# A minibinder interface on aldose 1-epimerase

A lone phenylalanine stands among the asparagine- and glutamine-rich loops of a surface site on aldose 1-epimerase from Vibrionaceae. This site is the target of a 92-residue helical minibinder. All structures described here are computed models, and the binding outcomes drawn from them are predictions rather than measurements.

Target sequence: MTEAPYLDGQKANIVHLVNSHGVTASLMDIGATWLSFSAPVNDENRELLIRAKDMQAYLEQQAYLGATVGRFANRIAKGKFSLNGIDYTLPVNNGANSLHGGEVGFDKKRWAVVSQSDSSVVFGLHSVDGEQGYPGNMNVEVCYELTDDNALVISYFASCDKDCPINLTNHAYFNLSQSGESGIARKHTMQVLAQHYLPVSENLIPTGELKPVAGTSFDFLQPKLIEQDFMSDNDQAIASGYDHCFVFNERHCDGATRVATLISPEHDIKMHVKTTKPGMQCYTGNFLAGIQGYDKQYQNNDGVALETQYFPDAPNQPQWESRNPVLKAGESYRHTTVYQLEW

Starting binder sequence: MRYLTEEEFERFKEEVRRFFRGNFDGILTPEQMEELFEILEDWIRNGGEDYEELQEEVEEFLRERLGEPDFYQVWYQLQKFMNNLKFRLKYR

The two are predicted to dock like this:
């Protein structure tokens, strides 16, 4: 990663975090990207993230591996929204839609290293008015903190001098298994404490419905093997697997209440998710094939992404007003997601 | 505008084939893949110019040959791939 230059001619800056229990994380300034998360499971280091082999592989992949995504994560229909009586047009980079901040999103930027310690790093980014079609000059900070209770805490901060939609997330893919066998993400057991999910139409835009999980393949209220109901209905077939936003109860979106758990196939490590965000995209890595990974060439479903977020297309969905991701000029955007290990 | 060296072109050409074989096997026929390879490789050899025309040509190719579920599966992934190539060709 550090030997080859990025497209700006400079090497990536890598930051290494460690806690008192031997848990480690690595981050890079390109995309404020989460590169590695490792724990001493059964006295052996276990890597919990899939990642590109090197900078060339990072440049080639389109899976946003570990990257900070913004200004707006996921899709905005037709690359268009209206705000305060003004119509905005964003780059259409994903079929008819704008995806993950456009053609040159936050994942492609070199962030500044604002501060660091042995267990934390703050990345900063300035996004100018009009960048990728978004209004206002925006300042963003992302803090990664590795705690002594074995959690990686990701905190997002932003301010903007104009009203602007904002939805920041991290696009890490998890494999908690020692095994790198193909499709290993489907061998994980998952619990998602969400009563509803957002179905999508064939263009992958939410229909606007909050659909109950009960009686569907999206019912993860009790721990369930991901493979058990994989591709078992049309809502999954449209997305080639799980790639849907689960909707949390607002009372649980406090950054301290567990909203999801991912359990390794060996049942020897768990990862709990806590967040201030109202939803989480669960994405079974449906198009990972061919990515040159650090340990192998990846295949589909070799990792699962758990991206805490506001709802996709929310700027165009007025019925979701209380979960509207508009950062008002002069106000602060503040969100936290916690990935806590238990082994 | 800087033309690609033969070495640079061969690197991108191999990347295209790896992407298609990994993601579209069972959706596109080998013959359809070869036709798309020609379209993309010609665009790459010319430095990635006229991206909007490339998108129109590829989208039309897919719509004429695929039913709607398969069209969206292929087009959405291929457009992400092409956008990434455009970005990298601009800054190589």
């Amino acid at each position: 990663m550090t030997e080859a230059p990025y497209l700006d001619g400079q090497k990536a800056n890598i930051v290494h975090l460690v806690n008192s229990h031997g848990v480690t994380a690595s981050l890079m300034d390109i995309g404020a990207t989460w590169l590695s998360f490792s724990a001493p499971v059964n006295d052996e280091n276990r890597e919990l993230l899939i990642r590109a082999k090197d900078m060339q592989a990072y440049l080639e992949q389109q899976a946003y591996l570990g990257a900070t995504v913004g200004r707006f994560a996921n899709r905005i229909a037709k690359g268009k929204f209206s705000l305060n009586g003004i119509d905005y047009t964003l780059p259409v980079n994903n079929g008819a839609n704008s995806l993950h901040g456009g053609e040159v999103g936050f994942d492609k930027k070199r962030w500044a290293v604002v501060s660091q310690s042995d267990s934390s790093v703050v990345f900063g980014l300035h996004s100018v008015d009009g960048e990728q079609g978004y209004p206002g000059n925006m300042n963003v900070e992302v803090c990664y903190e590795l705690t002594d209770d074995n959690a990686l805490v990701i905190s997002y901060f932003a301010s903007c001098d104009k009203d602007c939609p904002i939805n920041l997330t991290n696009h890490a893919y998890f494999n908690l298994s020692q095994s790198g066998e193909s499709g290993i993400a489907r061998k994980h057991t998952m619990q998602v404490l969400a009563q509803h999910y957002l179905p999508v139409s064939e263009n992958l835009i939410p229909t606007g419905e909050l659909k109950p999980v009960a009686g569907t393949s999206f019912d993860f209220l009790q721990p369930k093997l991901i493979e058990q109901d994989f591709m078992s209905d049309n809502d999954q077939a449209i997305a080639s697997g799980y790639d849907h936003c689960f909707v949390f109860n607002e009372r649980h979106c406090d950054g301290a209440t567990r909203v999801a758990t991912l359990i390794s196939p060996e049942h020897d490590i768990k990862m709990h998710v806590k967040t201030t965000k109202p939803g989480m995209q669960c994405y079974t890595g449906n198009f990972l094939a061919g990515i040159q990974g650090y340990d192998k060439q990846y295949q589909n479903n070799d990792g699962v992404a758990l991206e805490t977020q506001y709802f996709p297309d929310a700027p165009n969905q007025p019925q979701w007003e209380s979960r509207n991701p508009v950062l008002k000029a002069g106000e602060s955007y503040r969100h936290t997601t916690v990935y806590q290990l238990e082994w | 505008m800087r033309y690609l060296t033969e070495e640079e072109f061969e690197r991108f050409k191999e990347e295209v084939r790896r992407f298609f074989r990994g993601n579209f096997d069972g959706i596109l026929t080998p013959e359809q893949m070869e036709e798309l390879f020609e379209i993309l490789e010609d665009w790459i050899r010319n430095g990635g110019e006229d991206y909007e025309e490339l998108q129109e040509e590829v989208e039309e190719f897919l719509r004429e040959r695929l039913g709607e579920p398969d069209f969206y599966q292929v087009w959405y992934q291929l457009q992400k791939f092409m956008n990434n190539l455009k970005f990298r060709l601009k800054y190589r």

Binder helix 4 supplies most of the starting interface, with helix 1 contributing near target Glu60 and Ala289. Each trial applies script-chosen binder mutations to the current lead, the best design up to that point. Mutations are carried forward only where stated.

## The Glu60 edge and the Asn94 loop

Trial 1 makes Arg88Gln in helix 4, where the arginine rests against target Leu59 and Glu60. For this variant, binding probably deteriorates. The glutamine reaches only Leu59, and binder Tyr76 loses its hydrogen bond to target Asn97. In this background, a long, positive side chain may better suit the acidic Glu60.

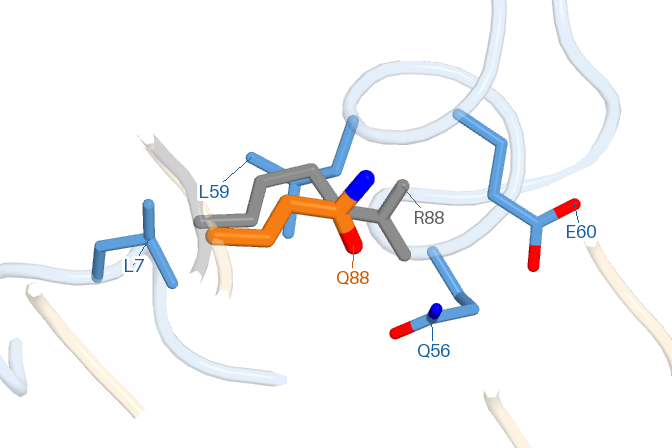
Arg88Gln is shown with the old side chain in gray, the new one in orange, and target residues, including Leu59 and Glu60, in blue. Here and below, any dashes link polar atoms that lie close in one sampled model; a bond that most other predictions lack is treated as absent in the text.

Trial 2 combines Asp70Asn, Val74His and Gln79Asn in helix 4. Of the original residues, only Gln79 has steady contacts, lying along target Asn93 to Gly95 and hydrogen bonding to the Asn94 and Gly95 backbone. The predicted result is approximate parity with the current lead, which is retained. The shorter Asn79 keeps only the Gly95 bond, and His74 grazes target Phe287. New hydrogen bonds from binder Gln73 and Asn83 to the target backbone may offset the loss.

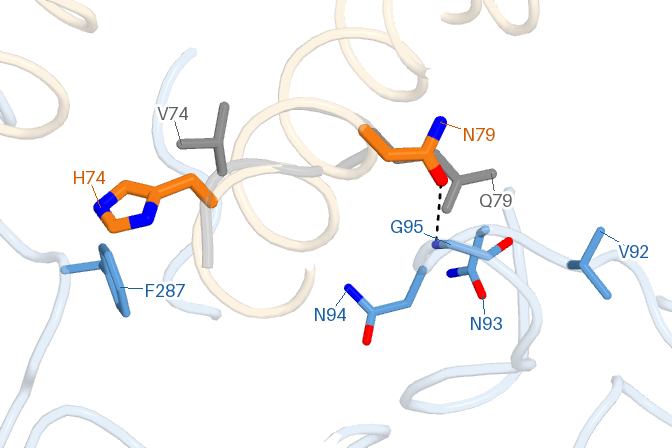
Gln79Asn and Val74His are shown with target Asn93, Asn94, Gly95 and Phe287.

Trial 3 comprises Arg11Glu, Arg18Gln, Gln55Leu and Tyr76Leu. Arg18 in helix 1 forms a salt bridge with target Glu60, while Tyr76 in helix 4 lies among target Asn94, Gly95, Asn203 and Leu204; the other two make little or no contact. When these mutations enter the current lead, predicted binding declines sharply. No reliable pose emerges, possibly because a charge pair and an aromatic anchor disappear together.

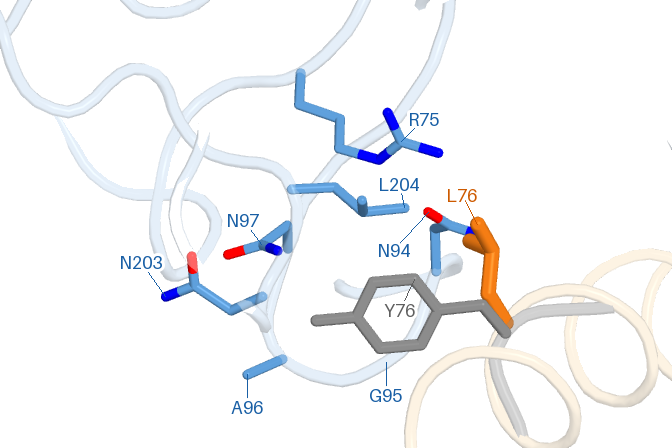
Tyr76Leu is overlaid on the earlier pose beside target Asn94, Asn97, Asn203 and Leu204.

Trial 4 makes Glu15Gln, Lys80Met and Asn84Ala. Glu15 touches target Glu60, while Lys80 and Asn84 hydrogen bond to the backbone of target Gln62 and Leu59, respectively. Modelling indicates a much weaker interface. Met80 still lies against target Gln62 and Leu99, but neither it nor Ala84 has a side-chain hydrogen bond donor. Those losses may outweigh any relief of charge repulsion at position 15.

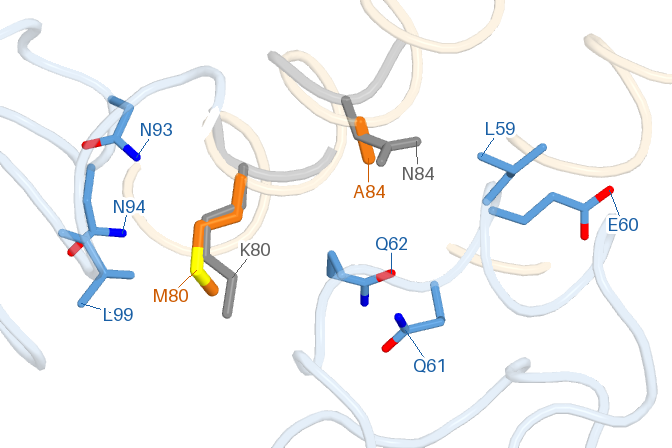
Lys80Met and Asn84Ala are shown with target Leu59, Glu60, Gln62 and Leu99.

Trial 5 combines Gln55Asn, Tyr76Phe, Lys86Asp and Arg88Gly. Gln55 is peripheral, whereas Tyr76 hydrogen bonds to target Asn97 and Asn203, Lys86 pairs with target Glu103, and Arg88 meets target Leu59 and Glu60. Binding probably deteriorates severely, and the binder cannot be placed with confidence. Possible causes include the missing tyrosine hydroxyl, an acid facing Glu103, and a glycine that loosens helix 4.

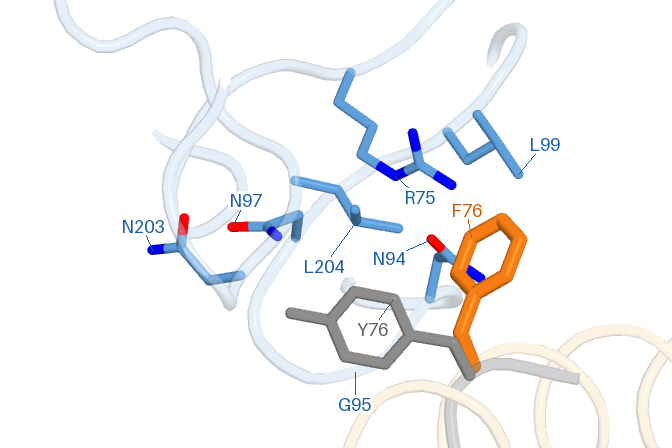
Tyr76Phe is overlaid on the earlier pose near target Asn94, Asn97 and Asn203.

## Phe287, Ile238 and the Leu7 patch

Trial 6 makes Val74His, Gln77Ala, Gln79Asn and Arg88Gln. Val74 has no steady partner, Gln77 touches target Phe287, Gln79 follows the target Asn94 loop, and Arg88 meets the Glu60 edge. The predicted result is a gain over the current lead, and all four mutations are carried forward.

His74 and Ala77 both contact Phe287, while binder Gln73 settles against target Leu204 and Ile238. A small residue at position 77 may let the helix approach the aromatic ring more closely. Gln77Ala is the only mutation not tried earlier, but its effect is not isolated.

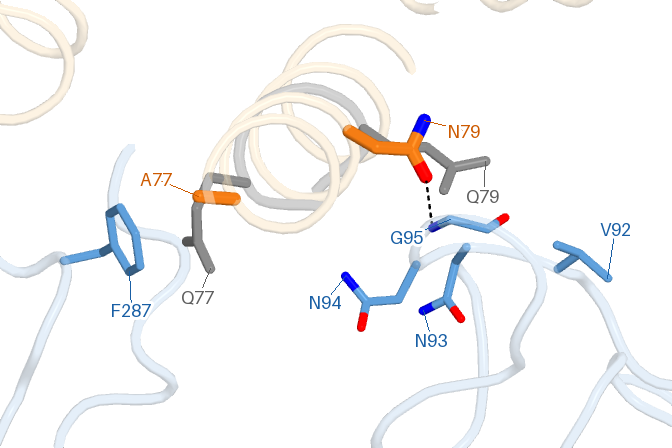
Gln79Asn and Gln77Ala are shown with target Asn94, Gly95 and Phe287.

Trial 7 comprises Phe19Tyr, Met33Lys, Gln73Gly and Tyr91His. Gln73 touches target Leu204, Ile238 to Ser240 and Phe287, and Tyr91 rests on target Leu7; the others make little or no contact. With these mutations introduced, predicted binding declines steeply. There is no dependable pose, so the contacts cannot identify the cause.

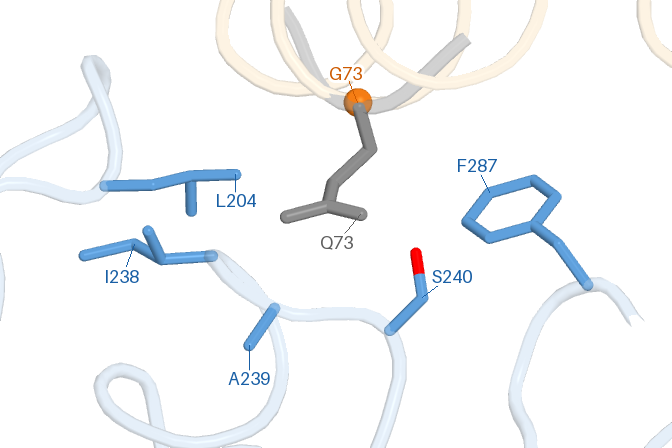
Gln73Gly is overlaid on the earlier pose beside target Leu204, Ile238 and Phe287.

Trial 8 combines Glu15Asn, Arg21Asp, Tyr76Lys and Gln88Arg. Glu15 and Gln88 touch target Glu60, Arg21 has no steady partner, and Tyr76 bridges the target Asn94 and Leu204 loops. The model indicates a greatly weakened interface, with uncertain placement. A flexible, charged lysine may substitute poorly for the ring, although the other mutations could contribute.

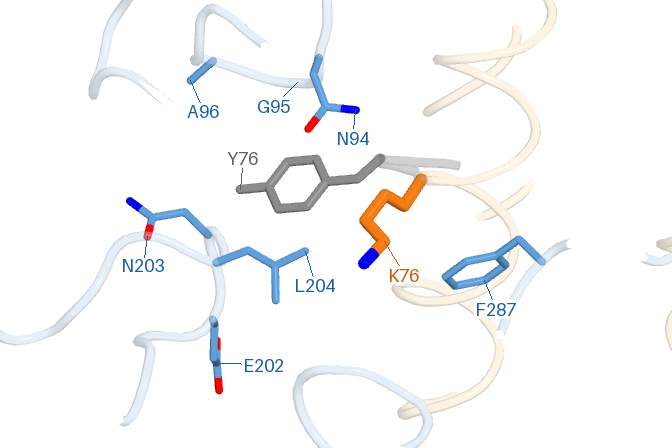
Tyr76Lys is shown with target Asn94, Glu202, Asn203 and Leu204.

Trial 9 makes Arg11Gln, Tyr76Gln, Phe81Tyr and Phe87Ile. Besides the loop-bridging Tyr76, this affects Arg11 on target Gln56, Phe81 on target Gln62, and Phe87 on target Leu7, Val104 and Lys108. Binding probably deteriorates greatly. No convincing complex forms, perhaps because aromatic packing changes at several points along helix 4.

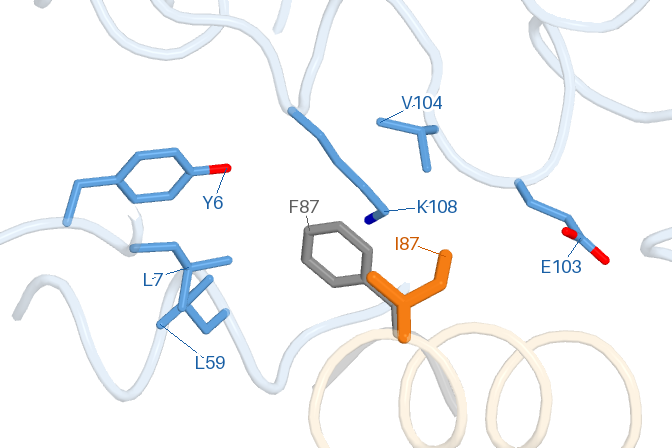
Phe87Ile is overlaid on the earlier pose near target Leu7, Val104 and Lys108.

Trial 10 makes Gln73Gly alone, removing the side chain that lies between target Leu204, Ile238 and Phe287. The computed result is a gain over the current lead, and the mutation is kept. Gly73 forms a backbone-to-backbone hydrogen bond with Ile238, and binder Asn23 gains a hydrogen bond to target Asn300. Glycine usually costs helix stability, but here it may allow a closer fit between the main chains. The outcome of trial 7 therefore probably reflects its other mutations or their combination.

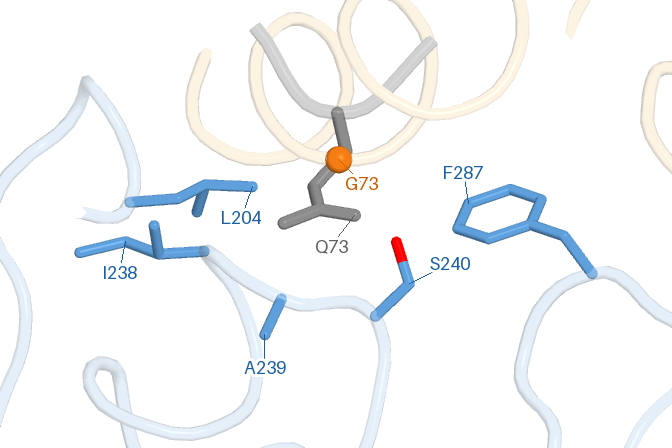
Gln73Gly is shown with target Leu204, Ile238, Ala239, Ser240 and Phe287.

Trial 11 makes Tyr91Lys alone, at the end of helix 4 where the tyrosine covers target Leu7. When it enters the current lead, predicted binding declines sharply and the pose becomes uncertain. The hydrophobic leucine probably favors a flat ring over a mobile, charged chain, even at the rim of the interface.

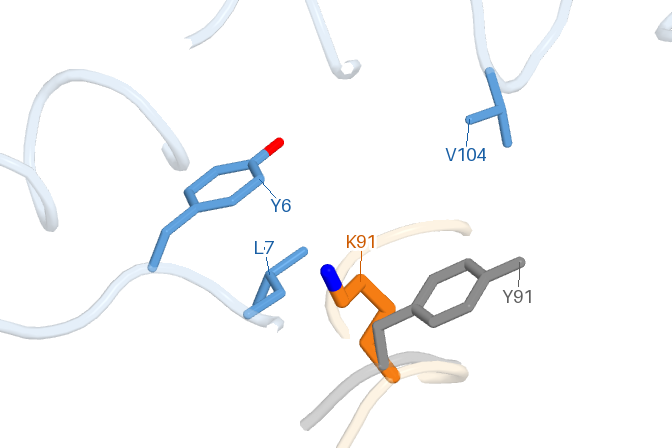
Tyr91Lys is overlaid on the earlier pose beside target Tyr6, Leu7 and Val104.

## Helix 1 contacts and the face of helix 4

Trial 12 combines Arg21Ser, Asn23Thr, Tyr76Ile and Phe87Met. Arg21 lacks steady contacts, Asn23 hydrogen bonds to target Ala289 and Asn300, and the two rings occupy the target Asn94 loop and Leu7 patch. Modelling points to a far weaker interface, with no settled pose. Losing both rings and shortening the polar reach at position 23 may each play a part.

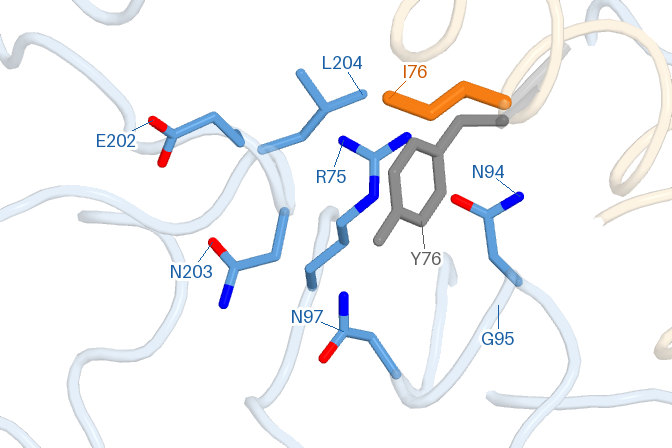
Tyr76Ile is overlaid on the earlier pose near target Asn94, Gly95, Asn203 and Leu204.

Trial 13 comprises Arg18Ile, Lys80Tyr and Tyr91Asp. Arg18 pairs with target Glu60, Lys80 lies against target Gln62 and Leu99, and Tyr91 covers target Leu7. For this variant, binding probably deteriorates severely. Without a trustworthy pose, the lost salt bridge, added bulk at position 80 and a charge beside Leu7 all remain possible explanations.

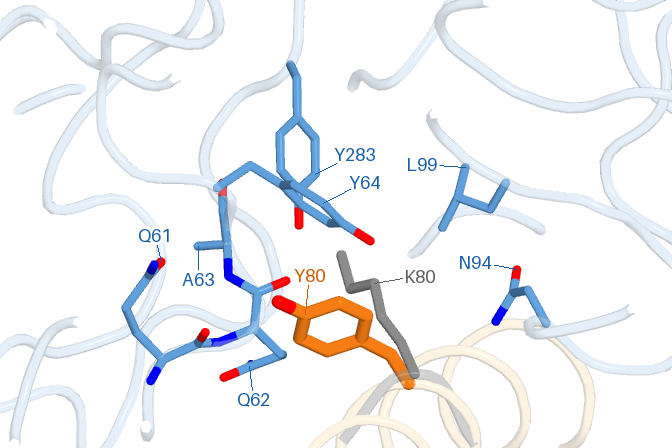
Lys80Tyr is overlaid on the earlier pose among target Gln62, Tyr64, Leu99 and Tyr283.

Trial 14 makes Glu15Gln, Phe37Lys and Tyr91His. Glu15 sits against the like-charged target Glu60, Phe37 in helix 2 has no steady target contact, and Tyr91 meets target Leu7. The predicted result is a gain over the current lead, and all three mutations are carried forward.

Gln15 still touches Glu60, and His91 keeps a ring on Leu7. Binder Arg18 adds contacts with target Gly290 and Gln297, although binder Lys80 loses its hydrogen bond to target Gln62. Relief of charge repulsion is a plausible reason for the gain, but no mutation is isolated.

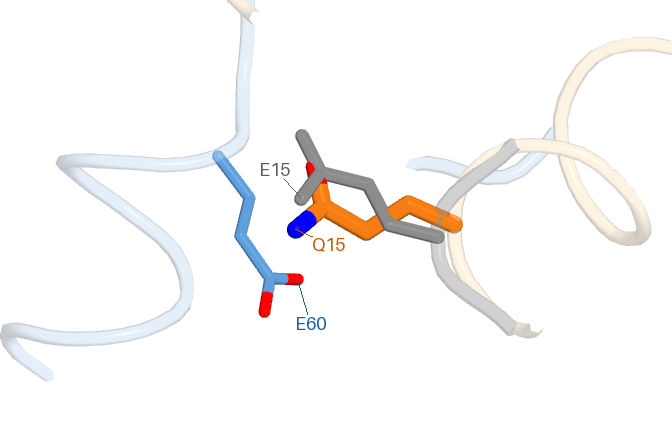
Glu15Gln is shown beside target Glu60.

Trial 15 combines Pro69Asp, Ala77Leu, Phe81Met and Gln88Leu along helix 4. Pro69 rests on target Ala237 and Ile238, and the others touch target Phe287, Gln62 and Glu60, respectively. With this set introduced, predicted binding declines steeply, leaving no reliable pose. A charge against nonpolar Ile238 or crowding at Phe287 could be responsible.

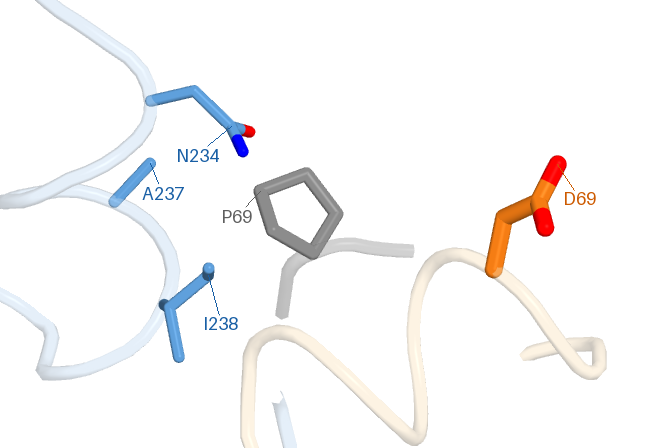
Pro69Asp is overlaid on the earlier pose near target Asn234, Ala237 and Ile238.

Trial 16 makes Phe20Ile, Asn46Arg and Tyr76His. Only Tyr76 has steady contacts, with target Asn94, Gly95, Asn203 and Leu204. The model leaves the interface about as strong as before, and the current lead is retained. His76 keeps its backbone hydrogen bond to Asn94 and all the packing except that with Gly95. This suggests that another polar aromatic ring can serve here.

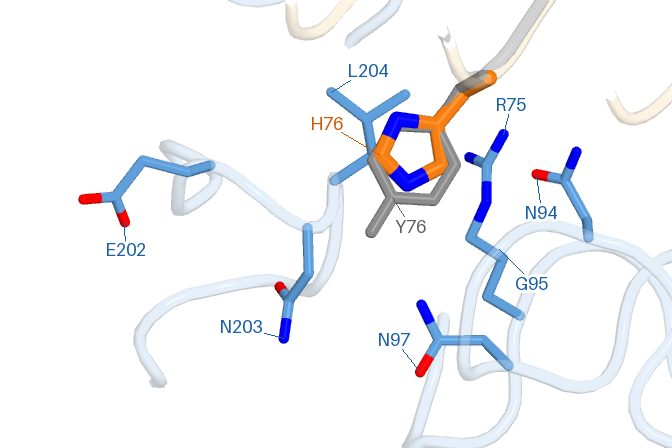
Tyr76His is shown with target Asn94, Gly95, Asn203 and Leu204.

Trial 17 comprises Phe19Leu, Tyr72Ala, Gly73Ala and Tyr76Gln. Phe19 only brushes the target, Tyr72 touches target Glu202, Gly73 bonds to target Ile238, and Tyr76 spans the target Asn94 and Leu204 loops. Binding probably deteriorates greatly, and placement is uncertain. Removing two tyrosines may strip away packing, while a methyl group at position 73 may hinder the backbone approach.

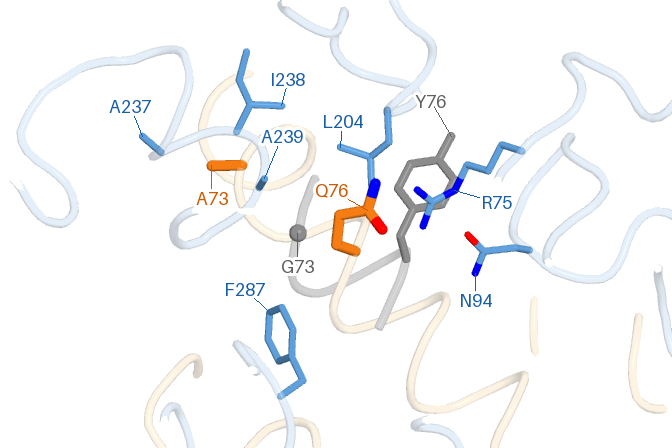
Tyr76Gln and Gly73Ala are overlaid on the earlier pose with target Asn94, Leu204 and Ile238.

## The whole interface

The best design overall comes from trial 14 and is predicted to bind far better than the starting design, in a confidently modelled pose. It carries Glu15Gln, Phe37Lys, Gln73Gly, Val74His, Gln77Ala, Gln79Asn, Arg88Gln and Tyr91His.

Final binder sequence: MRYLTEEEFERFKEQVRRFFRGNFDGILTPEQMEELKEILEDWIRNGGEDYEELQEEVEEFLRERLGEPDFYGHWYALNKFMNNLKFQLKHR

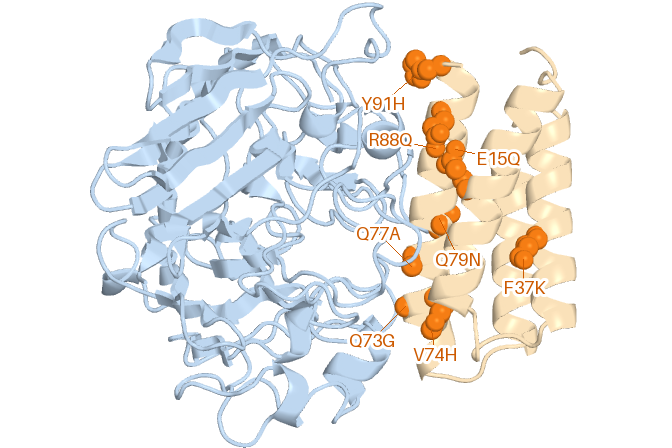
The final complex is shown with the target in pale blue, the binder in pale orange, and side chains that differ from the start as orange spheres.

The predictions favor a binder helix that presents rings at positions 76, 87 and 91: tyrosine or histidine at 76 between target Asn94 and Leu204, and phenylalanine at 87 with tyrosine or histidine at 91 over target Leu7. They also favor small residues near target Ile238 and Phe287, namely binder Gly73 and Ala77, with His74 alongside.

The favored polar arrangement pairs binder Arg18 and Lys86 with target Glu60 and Glu103, and places a neutral Gln15 beside Glu60. Binder asparagines at 23, 79 and 84 hydrogen bond to the target backbone, and binder Lys80 lies along target Gln62 and Leu99.

The predictions disfavor lysine at position 91. More tentatively, because the mutations come in groups, they argue against anything but a polar ring at 76, added bulk at 77 or 80, and acidic residues facing the target's glutamates or hydrophobic patches.